Changes to a nanobody designed against TusB

The target was sulfurtransferase complex subunit TusB from Marinagarivorans algicola.

Target sequence: MTLHIVSQNNPFVLKNCLAVAGPNDALVFINDGVYALATHAALVKRPLTYALAHDITTRGLTLNHLIEPLSYSQFVALSCQYNPVQSWY

Starting nanobody, numbered sequentially along the chain: QVQLVESGGGLVQAGGSLRLSCAASGATFSLSGMTWFRQAPGKEREFVAAVLLEDGYKTYLPSVKGRFTISRDNAKNTVYLQMSSLKPEDTAVYYCGGQNGFNYRRADRYKYWGQGTQVTVSS

The predicted pose of the binder on its target:
Amino acid sequence: MTLHIVSQNNPFVLKNCLAVAGPNDALVFINDGVYALATHAALVKRPLTYALAHDITTRGLTLNHLIEPLSYSQFVALSCQYNPVQSWY
Amino acid sequence: QVQLVESGGGLVQAGGSLRLSCAASGATFSLSGMTWFRQAPGKEREFVAAVLLEDGYKTYLPSVKGRFTISRDNAKNTVYLQMSSLKPEDTAVYYCGGQNGFNYRRADRYKYWGQGTQVTVSS
């Protein structure tokens, strides 16, 4: 099971990530990647979808209630539970 | 271990306000978040609001957003739920939950629960 880290708001990067993400994989949105959560309604329907709370707050965004917020420590803990970890930048 | 004690429940008329408190004691350094759930008779526990203890991030059930405010007093290890514009459908036992992981909206992920405080909203 893979953790996919999406760190930029790029529709081609997101499309490629979603094409390879399995139903049991986790997605975490960090940095500018958090903007994708506002523009892609299908993401709120995927289980195991996370966002770094710091990146949401500093950008003035509001997280959909179905997306789980993470602190930095919890992001590290999440990343330790998956093998492999795939970055999408 | 962590112990949680809720207080502040009661009977209130529709449109009224209540402030719930959840005091944490014991090994509270192990908590990553504190969350309010509620349970109406015959229903499952429902997520209401959470605060991440590391960065203070807050999240709410959509039906209470704008009416309820979660807050924290770090010095007292206490989390509050300020409830305003209360409706009869807010009637429930309110529980404070604590966990040391993530997935704050999932009640089955919580290790520590208080005993609950009854909130009754009359018309």

All structures and effects on binding were computed from models of the complex, and none was measured.

(1) E54H, in CDR2, was predicted to diminish binding. The glutamate had rested against target S71 and hydrogen-bonded to S71 and S73, whereas the mutant could not be placed reliably on the target. A carboxylate accepts hydrogen bonds well from serine hydroxyls, and the imidazole ring was probably a poor substitute.

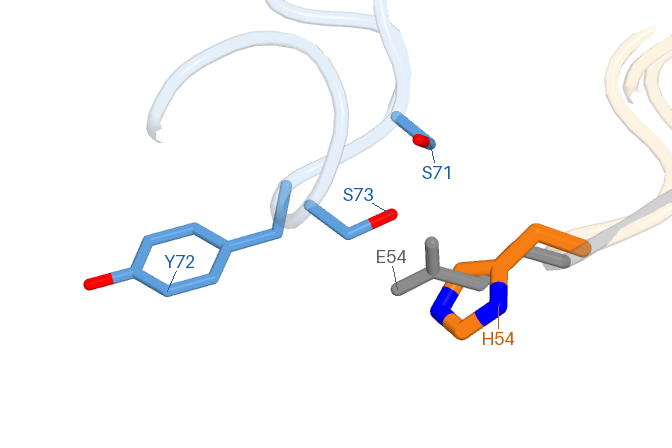
E54H near target S71, Y72 and S73, with the old side chain gray, the new one orange and target residues blue. Here and below, any dashes link polar atoms that lie close in one sampled model; the description keeps to bonds found in a majority of the models.

(2) S32G, in CDR1, left predicted binding essentially unchanged. Serine had hydrogen-bonded to target Q74, which glycine only grazed. That bond therefore appeared dispensable, and the starting design remained the template.

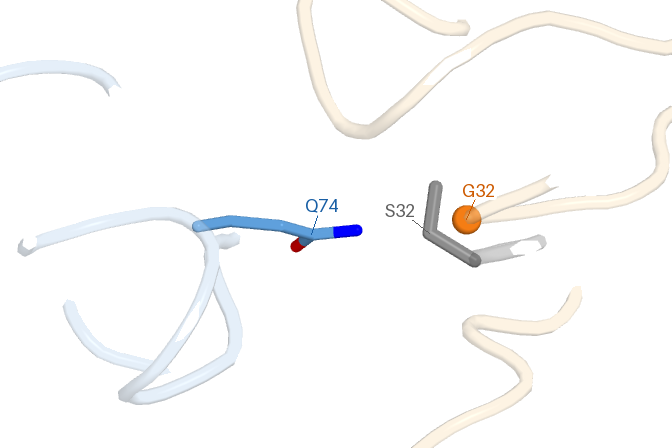
S32G beside target Q74.

(3) With G33Y, also in CDR1, the modelled interface improved. Glycine had made no persistent contact, but tyrosine lay against target Q74 and hydrogen-bonded to E68, Q74 and the P69 backbone. Its long, hydroxyl-tipped side chain apparently reached polar groups that glycine could not. Elsewhere, binder D55 met target A53, and binder Y57 and N103 gained backbone-mediated bonds with target L63 and E68, respectively, while contacts with target Y50 and Q81 lapsed, as did the bond from binder S32. This mutant became the template.

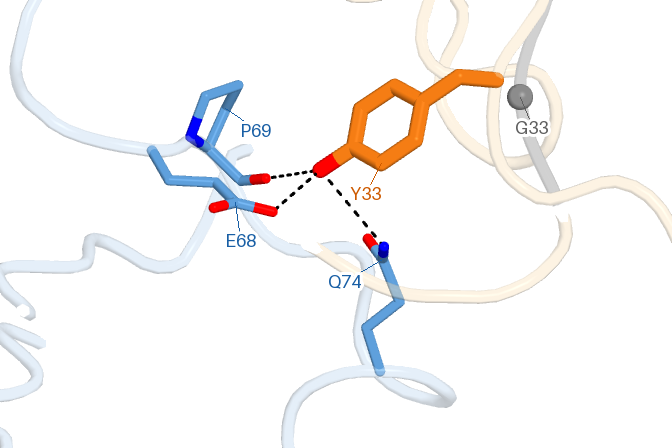
G33Y with target E68, P69 and Q74.

(4) Y33G/R105I, spanning CDR1 and CDR3, was predicted to bind far worse. Restoring glycine removed the tyrosine's hydrogen bonds. Isoleucine lay against target L66 and E68 but lacked the arginine's packing on H65 and its bond to that residue's backbone. Undoing G33Y probably contributed, and the share due to R105I could not be separated.

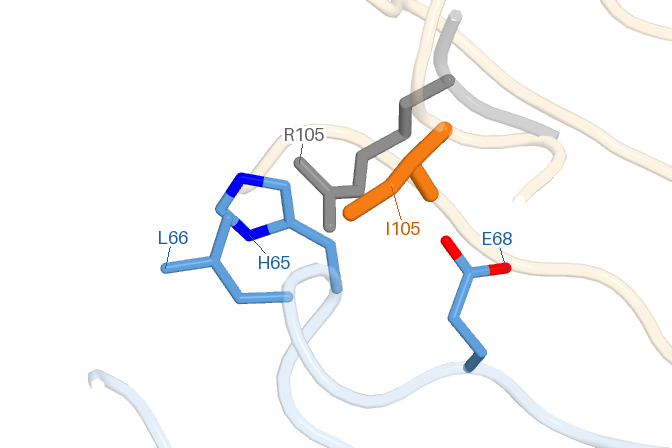
R105I with target H65, L66 and E68.

(5) Y57N/G101F, in CDR2 and CDR3, caused the modelled interface to deteriorate sharply. Binder Y57 had covered target A53, I56, L63 and P69, and the G101 backbone had bonded to target Q74. The mutant had no dependable binding pose. Asparagine may have been too small and polar for that hydrophobic patch, or phenylalanine too bulky near Q74, but neither was tested alone.

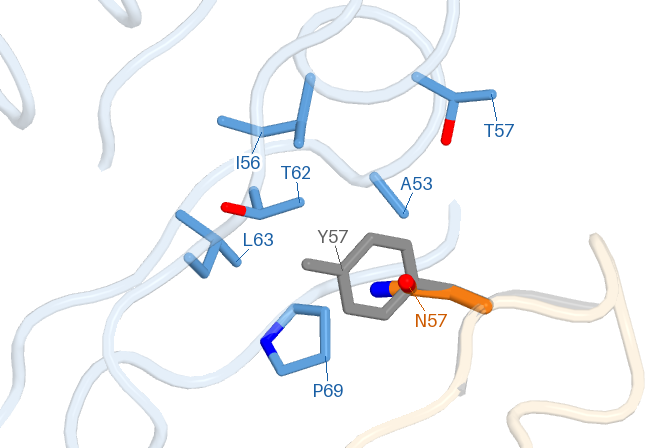
Y57N laid onto the template's pose, near target A53, I56, L63 and P69.

(6) F102V, in CDR3, was predicted to diminish binding. The phenyl ring had packed against target L70, Q74, A77 and L78, whereas valine met only Y50. Although hydrophobic, valine seemed too short to cover this largely helical patch.

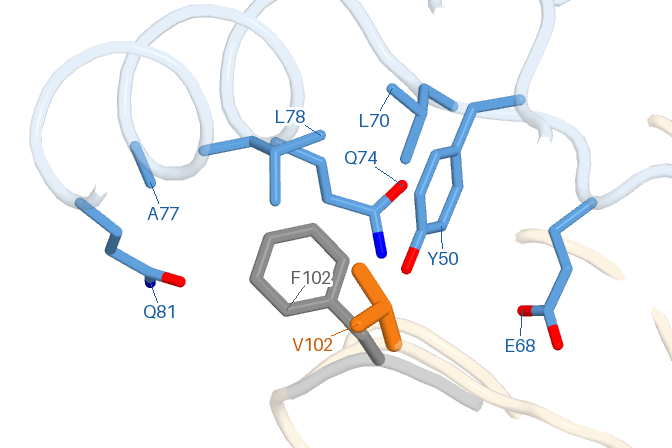
F102V with target Y50, L70, Q74, A77 and L78.

(7) For Y104L, in CDR3, predicted binding stayed about level. Leucine preserved the packing on target E68 and P69, and a bond from its backbone to E68 replaced the tyrosine's bond to the target H65 backbone. Binder Y33, D55 and Y57 each lost an interaction. An aromatic ring seemed unnecessary here, but the change was not retained.

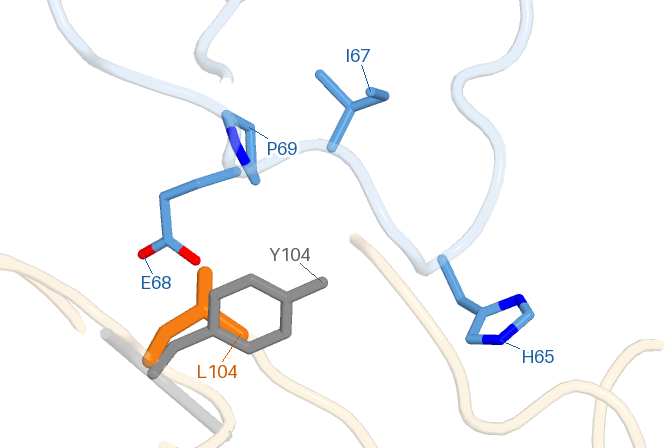
Y104L with target H65, E68 and P69.

(8) T59R/G101L, in CDR2 and CDR3, was predicted to bind worse. Threonine had only brushed target H65, while arginine packed on H65 and P69 and bonded to the backbone of N64, H65 and I67. Leucine kept the glycine's backbone bond to target Q74. These richer contacts did not explain the decline, and neither change could be singled out.

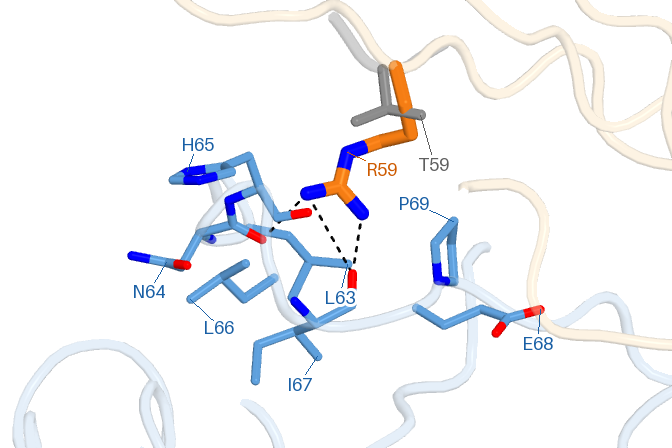
T59R with target N64, H65, I67 and P69.

(9) The modelled interface deteriorated greatly with S32N/L52R, in CDR1 and CDR2. Asparagine lost the serine's marginal contact with target Q74. Leucine had packed on target P69, L70 and S71, whereas arginine formed a salt bridge with E68 and bonded to Q74 and the P69 backbone. The pose shifted, and binder E54 and D55 lost their packing on target S71 and A53, respectively. The new polar contacts may have been poor compensation for nonpolar packing, although L52R was not isolated.

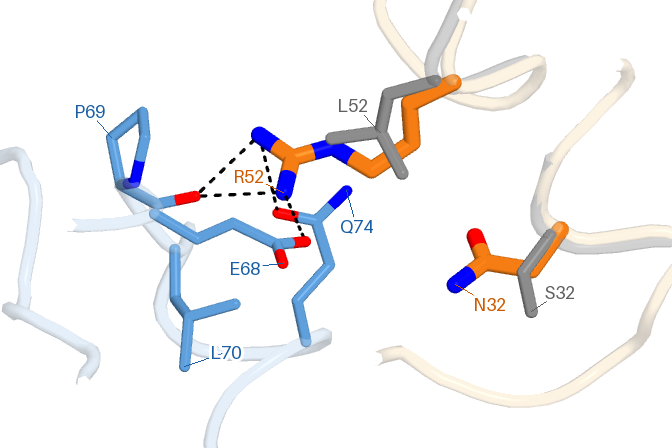
S32N/L52R near target E68, P69, L70 and Q74, with the old binder laid onto the new pose.

(10) R105H, in CDR3, was predicted to diminish binding. Arginine had packed on the target loop residues H65 and L66 and bonded to the H65 backbone, but histidine made only glancing contact. Binder L52, Y57 and F102 also lost interactions. In this template, the shorter side chain apparently held the loop less well.

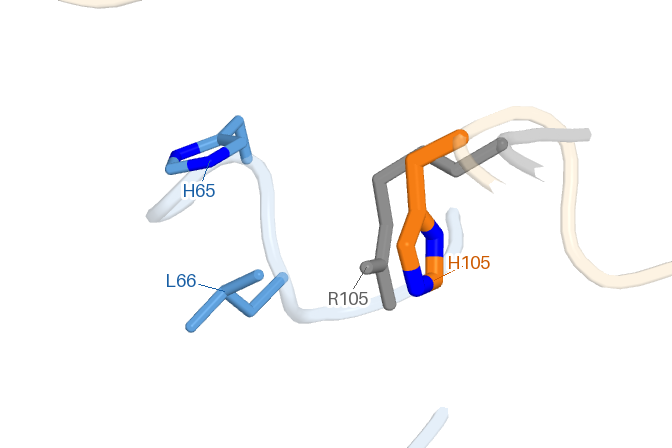
R105H beside target H65 and L66.

(11) With F102N, the nanobody was predicted to bind worse. Asparagine rested on target E68 and gave up the ring's contacts with L70, Q74, A77 and L78. A small polar amide was presumably ill suited to that mostly nonpolar surface.

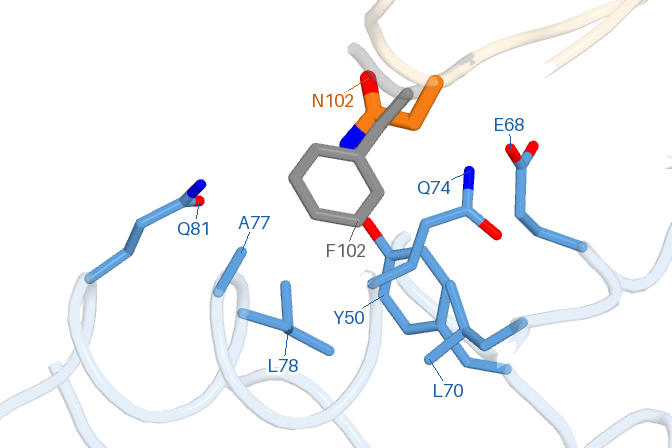
F102N with target E68, L70, Q74, A77 and L78.

(12) D55R, in CDR2, was predicted to diminish binding severely. Aspartate had sat against target A53 and S71, and no trustworthy pose emerged with arginine. Either the added length or the reversed charge could have been responsible.

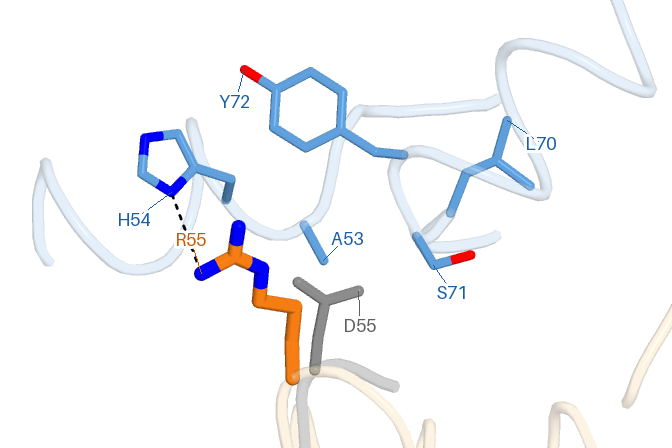
D55R near target A53, H54 and S71.

(13) L52G/D55G, both in CDR2, made the modelled interface deteriorate drastically. The original side chains had together covered target A53, P69, L70 and S71, and the mutant's placement was uncertain. The glycines removed that packing and may have loosened the loop, though their separate effects were unknown.

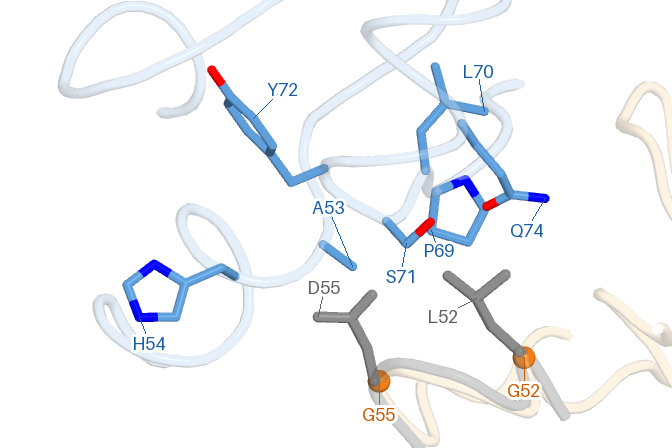
L52G/D55G near target A53, P69, L70 and S71.

(14) F102T was predicted to bind worse than the template. Threonine only skimmed target E68 and Q74, leaving L70, A77 and L78 without the ring's packing. Like the similarly shaped valine, it probably lacked the necessary reach.

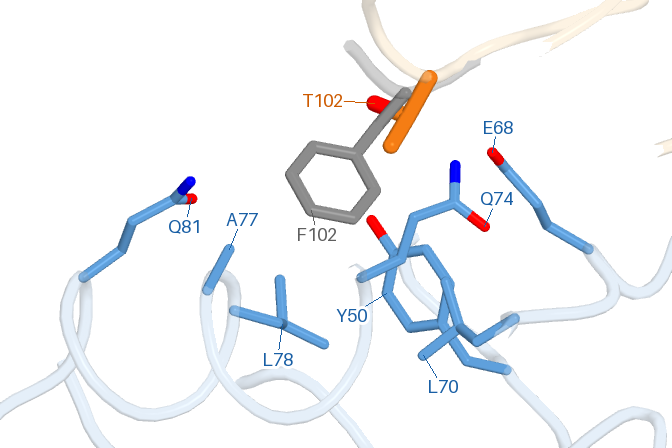
F102T with target E68, L70, Q74, A77 and L78.

(15) Under F102H, the modelled interface deteriorated. Histidine made faint contacts with target Y50, E68, Q74 and Q81 in place of the phenylalanine's packing around L70, A77 and L78. Aromaticity alone thus seemed insufficient, and the site appeared to prefer both size and hydrophobicity.

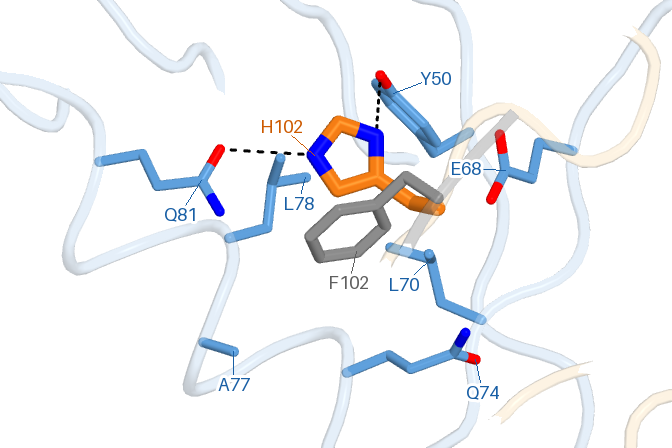
F102H with target Y50, E68, L70, Q74, A77, L78 and Q81.

(16) S32D/Y104L, in CDR1 and CDR3, was predicted to boost binding. Aspartate packed against target Q74, which serine had scarcely reached, and leucine behaved as in mutant 7. Binder Y33 lost its bonds to target E68 and P69, and binder L52 lost contact with target S71. Since Y104L alone had been neutral on the same template, the gain probably came from S32D or from the pairing. Both changes entered the template.

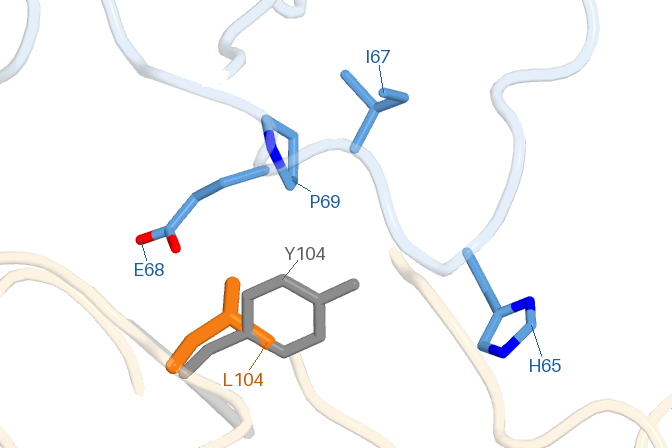
Y104L with target H65, E68 and P69.

(17) With N103G, in CDR3, the modelled interface improved. Both residues hydrogen-bonded to target E68 through their backbone, so the contacts offered no explanation. Glycine may have let the loop adopt its bound shape more easily. The change was carried forward.

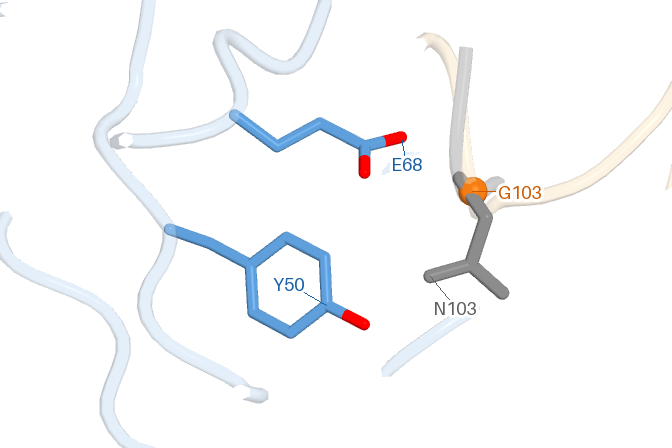
N103G near target Y50 and E68.

(18) R105H, on this newer template, left predicted binding much the same. Histidine lost the arginine's bond to the target L66 backbone, but kept the bond to the H65 backbone and packed on H65, L66 and E68. The contrast with mutant 10 suggested that tolerance at this position depended on the surrounding binder residues. Arginine was retained.

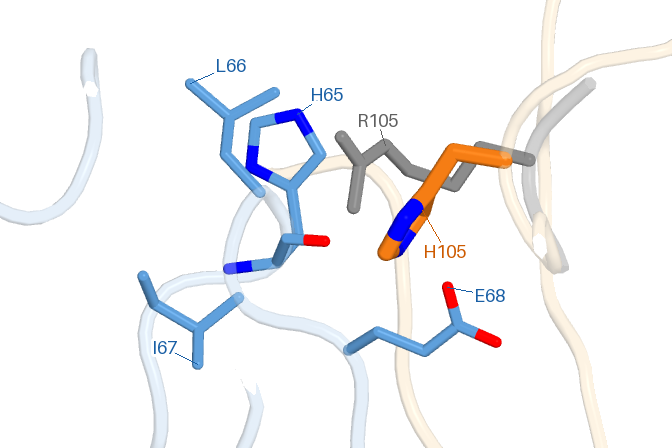
R105H with target H65, L66 and E68.

The best design was mutant 17, which carried S32D/G33Y/N103G/Y104L. It had a confidently modelled interface and was predicted to bind far better than the starting nanobody.

Final sequence: QVQLVESGGGLVQAGGSLRLSCAASGATFSLDYMTWFRQAPGKEREFVAAVLLEDGYKTYLPSVKGRFTISRDNAKNTVYLQMSSLKPEDTAVYYCGGQNGFGLRRADRYKYWGQGTQVTVSS

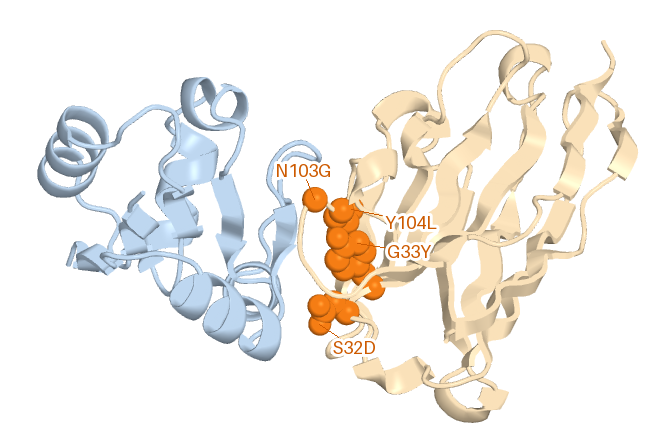
The final complex, with the target pale blue, the binder pale orange and side chains that differ from the start as orange spheres.

Overall, the predictions favored an interface carried by CDR2 and CDR3. In CDR3, they favored a large hydrophobic ring at binder position 102, covering target Y50, L70, Q74, A77, L78 and Q81. Backbone hydrogen bonds ran from binder G101 to target Q74 and from binder G103 and L104 to target E68. Glycine was preferred to asparagine at 103, leucine sufficed at 104, and arginine at 105 held the target H65–L66 loop more consistently than histidine.

In CDR2, the favored design kept acidic residues at 54 and 55, with E54 bonding to target S73. It also kept hydrophobic bulk in L52, against target P69 and L70, and in Y57, against target A53, I56 and P69, although these residues were changed only in double mutants. In CDR1, the predictions favored tyrosine over glycine at 33, though its contacts did not persist in the final model, and, more tentatively, aspartate at 32 beside target Q74.

The predictions argued against small or polar residues at binder position 102, histidine at 54 and arginine at 55. Double mutants that replaced L52 or Y57, or enlarged G101, also fared poorly, even in cases where they added hydrogen bonds or a salt bridge.